# Mutating a minibinder against a CUB domain-containing protein

The target, a CUB domain-containing protein from Agaricomycetes (possibly one domain of it): MILPSLSTLLFSLAALSTAVSSVSAVECAEASRFGRLEVVPSTVAPGQAFDVHANLTCAIYFEIIPTYLDYYVEVLTDNNGHEPSIYLGRRDYTYNPLSPVDTFTTSLPYGYYFNGSQYSVVLDMIYPINGTDGSTVNIVGGTQALLNVTLSS

The starting binder, 74 residues long: MKEALKLALEANPGRKGNNLAVQVPADEVNELELLGKDIEVEFDGKTYRFQLAMSTRETDEDGEPYVILVFKRV

Structure prediction before any mutation:
Amino acid sequence: MILPSLSTLLFSLAALSTAVSSVSAVECAEASRFGRLEVVPSTVAPGQAFDVHANLTCAIYFEIIPTYLDYYVEVLTDNNGHEPSIYLGRRDYTYNPLSPVDTFTTSLPYGYYFNGSQYSVVLDMIYPINGTDGSTVNIVGGTQALLNVTLSS
Amino acid sequence: MKEALKLALEANPGRKGNNLAVQVPADEVNELELLGKDIEVEFDGKTYRFQLAMSTRETDEDGEPYVILVFKRV
Repeated sequence: MILPSLSTLLFSLAALSTAVSSVSAVECAEASRFGRLEVVPSTVAPGQAFDVHANLTCAIYFEIIPTYLDYYVEVLTDNNGHEPSIYLGRRDYTYNPLSPVDTFTTSLPYGYYFNGSQYSVVLDMIYPINGTDGSTVNIVGGTQALLNVTLSS
Repeated sequence: MKEALKLALEANPGRKGNNLAVQVPADEVNELELLGKDIEVEFDGKTYRFQLAMSTRETDEDGEPYVILVFKRV
């Protein structure tokens, strides 16, 4: 009786490992309905560059396919109505099944920033729905990422 | 791929909307081969037909690559 070789045993163990590789169902939370936004670095000074990464996977999951992606810097919490939004720009979204991301580099504008304000990069996506009369209605939905703005001195 | 879609149907049998998503290890899928293909799945006596709507390559907390695949029902 010939014992199985060590190579045969290792191959069998490797096959079992690949057979139990985790494949799982994914559900997007409603909080992710308008995607996920990340900024790198998340601490910047005026004039400093940062990268923006918008991941639209969950937006697509919810059948939201935007036409435009509008980006802002704004104070979302405790603004007291005093700080206007800073417009960073509009980007067209081109649907690509292999890349659900909008990635670009920008810089923090030389606007007026205040100590103690909590800034965010905001993405507003513009997407069409059918109106009650069959016309197109463009809806705005958005998400945000915290941006820590450092001021010189 | 049919088995992954069956898992997604099992996980949410009363799901609303037309889209499902699955997570698959990156070395177990070639999403280029899925473009424009119909994938039929039998579940609970019904035939479902899916097409790839979106794929995203990610890295988990341990640095292992995986793919999220979003499928639309057609």

The site consists mostly of target loops, including S21 to E27 and a stretch from Y95 to P100, along with the helical residues T57, I60 and Y61. The binder's first strand pairs with the backbone of target S24 and V26, while its third strand meets target Y95 and P97.

All structures and binding outcomes here are computational estimates, and none has been measured. Each mutant is made from, and compared with, the current lead, meaning the best design so far.

## A53V

Problem: Binder A53, in the third strand, makes a backbone hydrogen bond to target Y95. How does valine fare here?

Solution: The mutant ranks worse and is dropped. Its pose is uncertain, but valine branches close to the backbone and may crowd the strand's approach to the target.

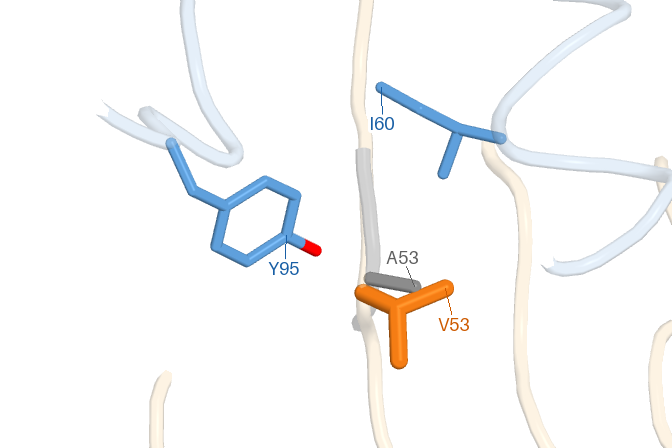
A53V is shown near target I60 and Y95, with the old side chain gray, the new one orange and target residues blue. The close-ups each come from a single predicted structure, whose polar contacts are dashed; the text goes by what most predictions agree on, which may be fewer bonds.

## R15M

Problem: Binder loop residue R15 lies against target Y61 and hydrogen-bonds to it. What happens with methionine?

Solution: Predicted affinity decreases sharply, and no reliable pose emerges. Methionine is long and flexible but lacks arginine's charge and hydrogen-bond donors, which suggests that the polar tip matters.

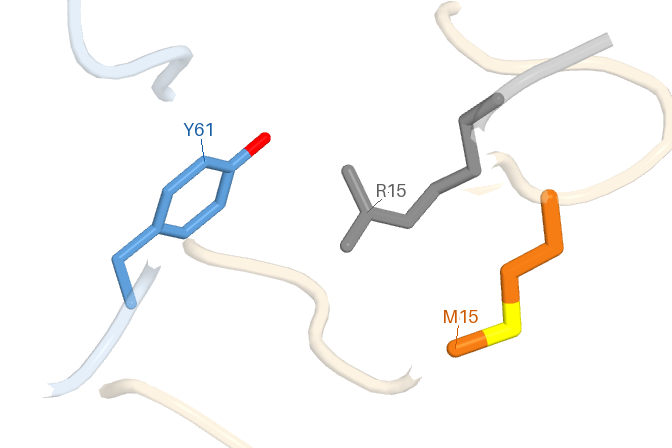
R15M is shown beside target Y61, with the mutant laid onto the earlier pose.

## N19Y

Problem: In the binder's first strand, N19 hydrogen-bonds to the backbone of target I60 and Y61 and touches Y61 and E63. Is tyrosine expected to help or hurt?

Solution: It is expected to hurt greatly. The new contacts are uncertain, but a bulky ring probably cannot reproduce the small amide's bonds to the target backbone.

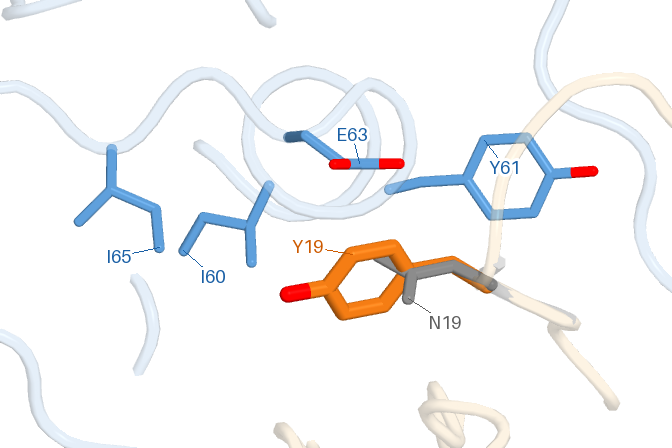
N19Y appears with target I60, Y61, E63 and I65.

## G17K

Problem: Binder G17 sits in a loop and only grazes target E63. How does lysine rank?

Solution: It ranks worse. K17 finds no stable partner, while binder N12 loses contact with target E27 and binder R15 lets go of target Y61. The loop may need a backbone shape that glycine adopts most easily.

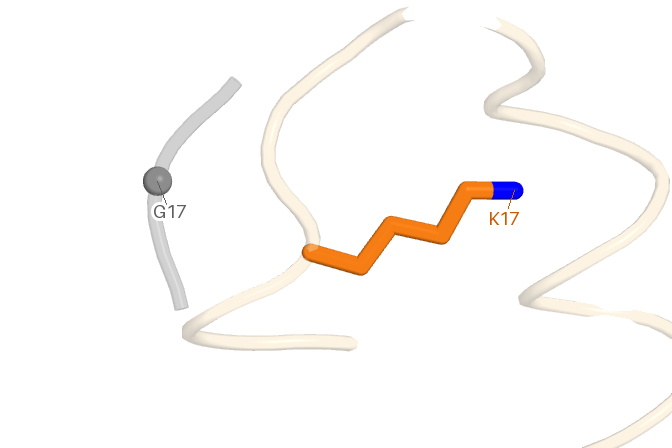
G17K is shown with the old binder laid onto the new pose and no target residue close enough to draw.

## N30D

Problem: Binder loop residue N30 has no lasting contact with the target. What does changing it to aspartate do?

Solution: Predicted affinity increases greatly, and this mutant becomes the current lead. D30 has no lasting target contact either. Elsewhere, binder L52 now meets target P97, and binder S55 loses its side-chain hydrogen bond to that proline's backbone. These shifts do not explain so large a gain; an effect of the negative charge on loop shape or electrostatics is possible.

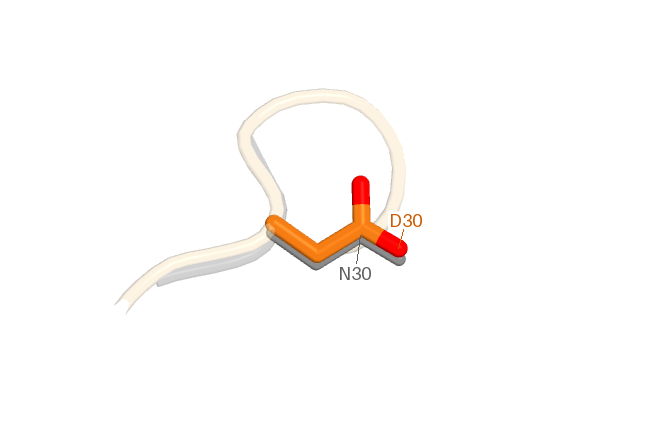
N30D is shown with no target residue near enough to draw.

## G17R

Problem: With D30 in place, binder G17 still just brushes target E63. What follows from arginine?

Solution: The mutant is a far poorer predicted binder. R17 forms a salt bridge with target E30 and rests against target Y61 and F62, but binder L52, M54 and T56 lose contacts with target P97, S99 and T57, respectively. As with lysine, replacing glycine seems to disturb the fit elsewhere.

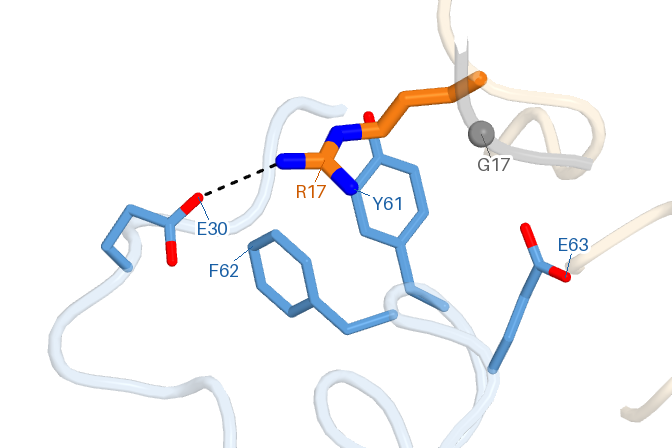
G17R appears with target E30, Y61, F62 and E63.

## L7R

Problem: L7, in the binder's first helix, lightly touches target V23 and A25. How does arginine compare?

Solution: It ranks far worse, and the binder cannot be placed with confidence. A long, charged side chain is probably ill suited to these small nonpolar neighbours.

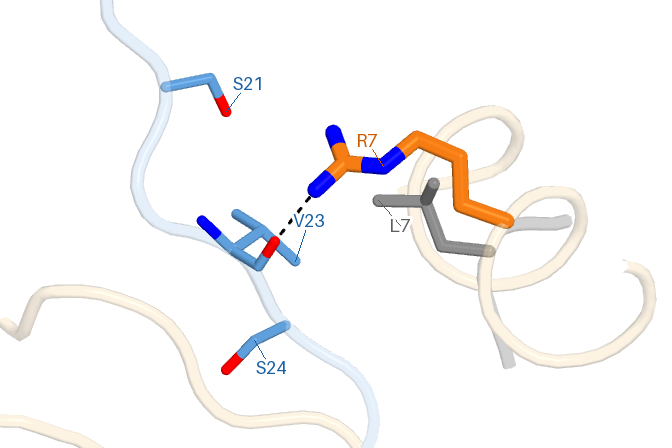
L7R is shown near target S21, V23 and S24.

## L35I

Problem: Binder loop residue L35 rests against target P97 and L98. What is expected of its isomer, isoleucine?

Solution: The mutation is expected to hurt badly. I35 keeps target L98 but loses P97, as does binder L52. Third-strand contacts also shift, with binder M54 trading target S99 for N96. Since both isomers are hydrophobic, the position of the branch is the likely cause.

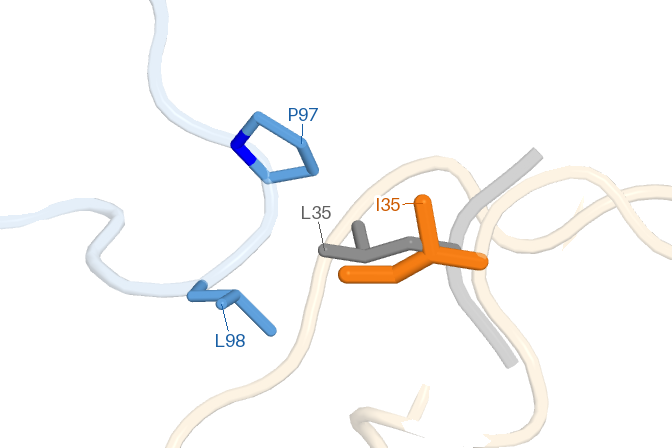
L35I is shown with target P97 and L98.

## I68Y

Problem: I68, in the binder's fourth strand, makes only glancing contact with target V26 and T57. How does the larger tyrosine fare?

Solution: Predicted affinity decreases steeply. No dependable pose is available, though the space beside isoleucine may simply be too small for an aromatic ring.

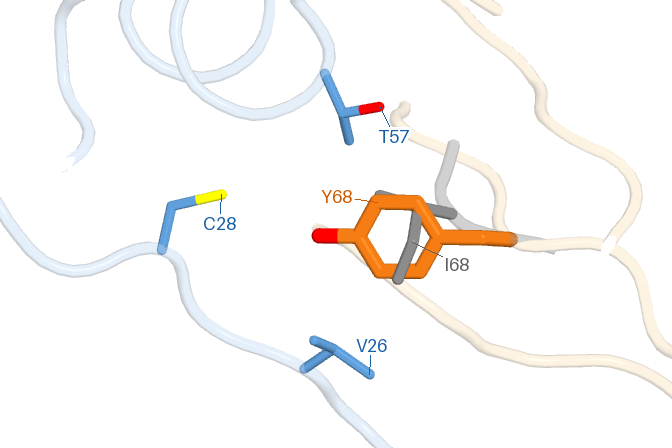
I68Y appears near target V26, C28 and T57.

## A21Q

Problem: Binder A21, in the first strand, pairs backbone to backbone with target V26 and nestles against V26 and Y61. What does glutamine do?

Solution: It gives a much poorer predicted binder, with an unresolved pose. A longer, polar side chain probably does not fit where the methyl group sits, and could pry the paired backbones apart.

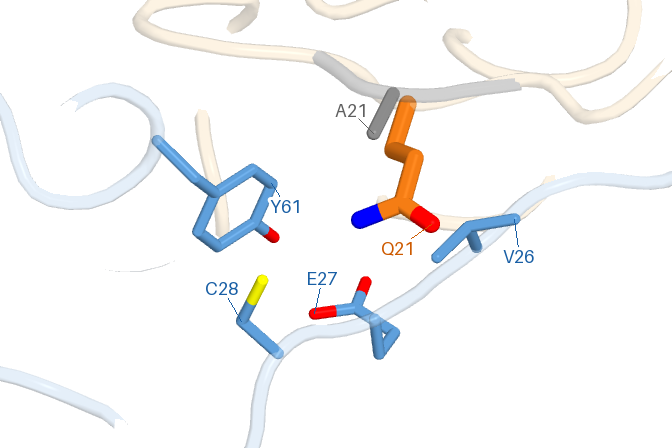
A21Q is laid onto the earlier pose, with target V26, E27, C28 and Y61.

## E31V

Problem: Binder loop residue E31 lies against target L98. Where does hydrophobic valine rank?

Solution: Valine ranks far worse. V31 hardly reaches target L98, binder L52 loses target P97, and binder V70 loses target I60. Glutamate's reach may matter, or its negative charge, which would agree with the result at neighbouring D30.

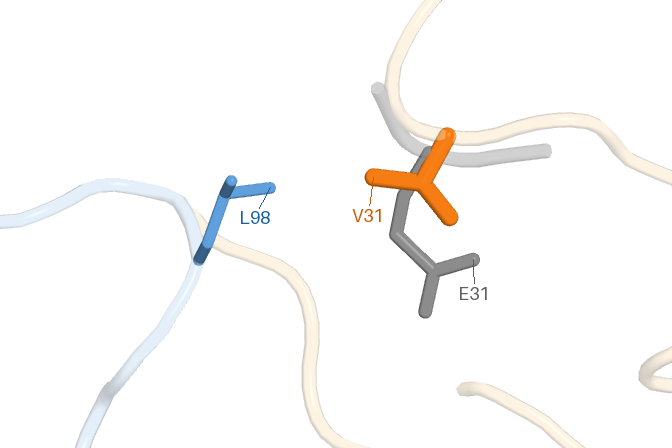
E31V is shown beside target L98.

## L35Y

Problem: Binder L35 spans target P97 and L98. Aromatic rings often stack against proline, so how does tyrosine do?

Solution: There is a large decrease in predicted affinity, and the new contacts cannot be assigned reliably. Together with L35I, this suggests that the spot suits leucine's particular size and shape.

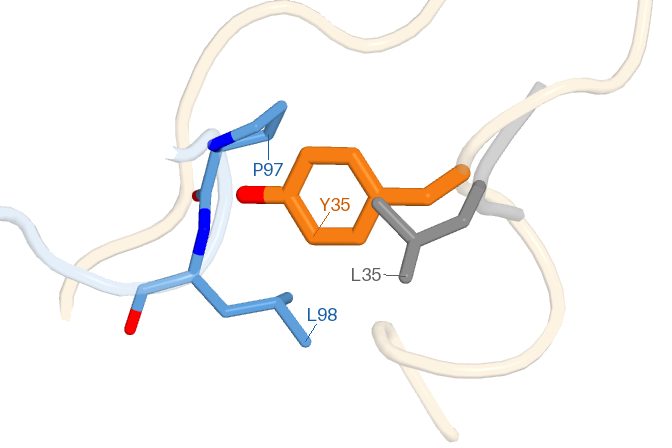
L35Y is laid onto the earlier pose beside target P97 and L98.

## P25V

Problem: P25, in the binder's first strand, touches target S22. Is valine expected to help or hurt?

Solution: Valine is expected to hurt considerably, and the binder's placement becomes uncertain. Proline's ring restricts the backbone and may hold this end of the strand in shape for the target.

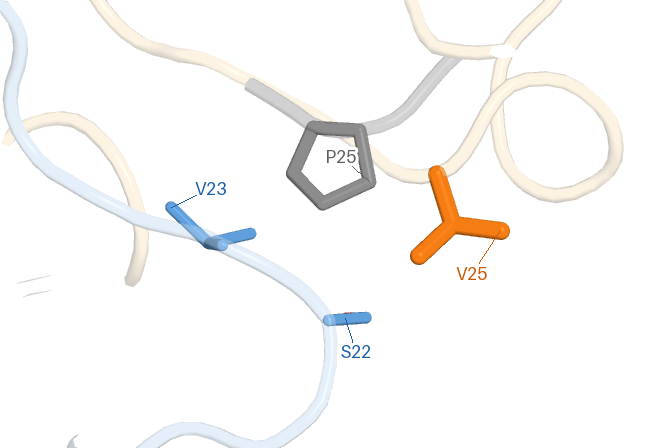
P25V appears with target S22 and V23.

## M54Y

Problem: Binder M54, in the third strand, sits among target I60, P97, S99 and P100. What happens with tyrosine?

Solution: The mutant ranks far worse and yields no trustworthy pose. Flexible methionine can bend between the target's helix and proline-rich loop, where a rigid ring probably finds too little room.

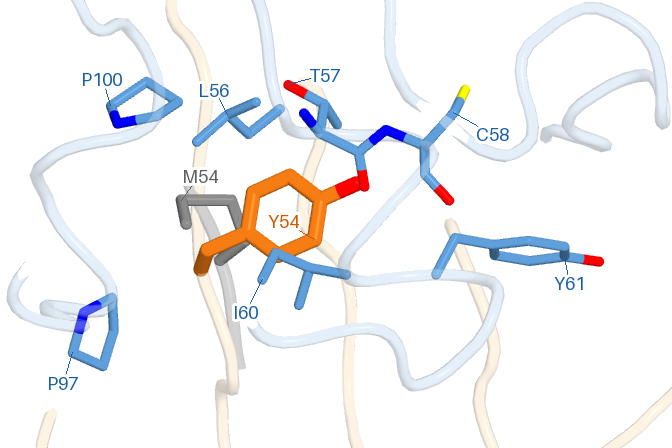
M54Y is laid onto the earlier pose among target residues including T57, I60, Y61, P97 and P100.

## M54A

Problem: The same binder methionine, touching target I60, P97, S99 and P100, now becomes alanine. How does this mutant fare?

Solution: It is a better predicted binder and becomes the current lead, carrying N30D with it. A54 still touches target I60 and P100, and binder S55 regains its side-chain hydrogen bond to the backbone of target P97. Binder L52, T56 and V70 lose contacts with target P97, P100 and I60, respectively. A small side chain may let the strand settle more comfortably, which fits the tyrosine result too.

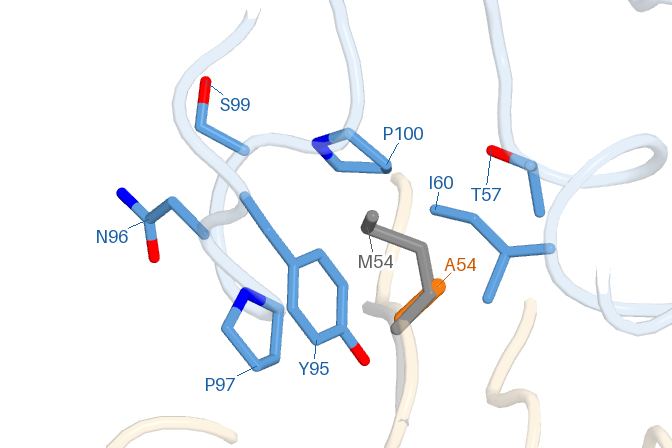
M54A is shown among target residues including I60, P97, S99 and P100.

## A53L

Problem: Next to the new A54, binder A53 retains its backbone hydrogen bond to target Y95. What does leucine do here?

Solution: Predicted affinity decreases. L53 keeps that bond and adds contact with target I60, but binder N18 and N19 lose hydrogen bonds to target E63 and I60, and binder N12 loses its packing against target E27. As with valine, extra bulk may push the binder out of position.

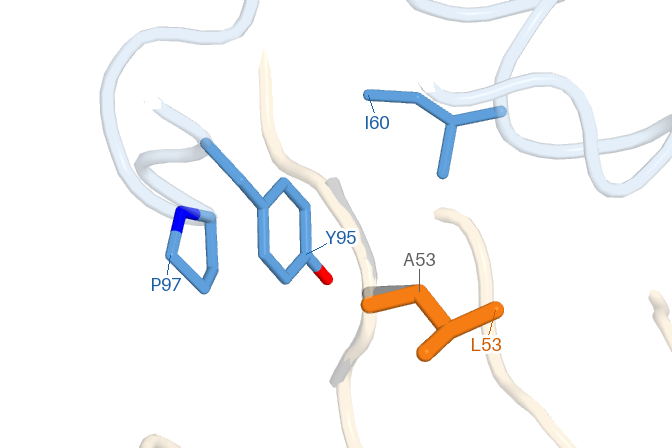
A53L appears with target I60, Y95 and P97.

## L7V

Problem: Binder helix residue L7 skims target V23 and A25. How does the shorter valine rank?

Solution: It ranks about the same, so the current lead stays. V7 keeps the same light contacts, although binder N12 no longer rests against target E27. Given the arginine result, staying nonpolar may matter more here than leucine's exact shape.

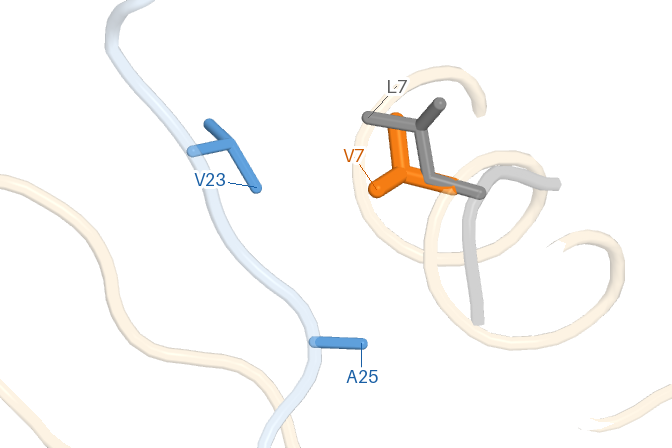
L7V is shown near target V23 and A25.

## Q23R

Problem: Binder Q23, in the first strand, shares a backbone hydrogen bond with target S24. What is the effect of arginine?

Solution: Predicted affinity is essentially unchanged, and the mutation is not carried forward. R23 preserves the bond, while binder N12 loses its packing against target E27. Because this position engages the target through its backbone, the side chain probably has some freedom.

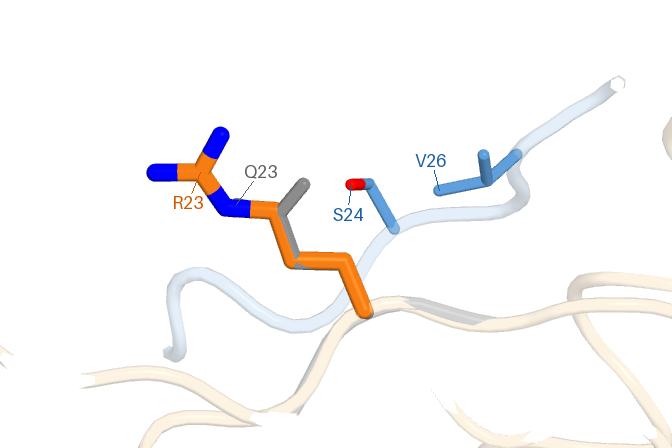
Q23R appears with target S24 and V26.

## What this target wants from a binder

The best design carries N30D and M54A, ranks far better than the start, and has a confidently predicted interface.

Its sequence: MKEALKLALEANPGRKGNNLAVQVPADEVDELELLGKDIEVEFDGKTYRFQLAASTRETDEDGEPYVILVFKRV

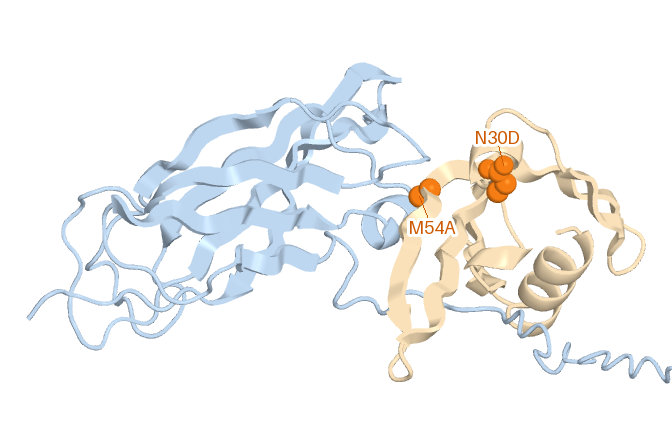
The final complex shows the target in pale blue, the binder in pale orange and the side chains that differ from the start as orange spheres.

The predictions favor an interface built on backbone hydrogen bonds. Binder A21 and Q23 pair with target V26 and S24, while binder A53 and S55 bond to target Y95 and P97. Small side chains appear to permit this close approach: alanine is preferred at binder positions 21, 53 and 54, and larger residues rank worse there even when they touch more of the target.

Around these strands, the predictions favor asparagine at binder position 19 for the backbone of target I60 and Y61, leucine at binder position 35 for target P97 and L98, and the backbone-shaping binder residues G17 and P25. Acidic residues are preferred at binder positions 30 and 31, and arginine over methionine at 15, although none of these is a steady contact in the final model. Binder position 7 accepts leucine or valine, and position 23 glutamine or arginine.

The predictions argue against tyrosine at binder positions 19, 35, 54 and 68, and against long, positively charged side chains at 7 and 17. Overall, they favor a binder that leaves room for its strands to meet the target over one that adds bulk to reach new contacts.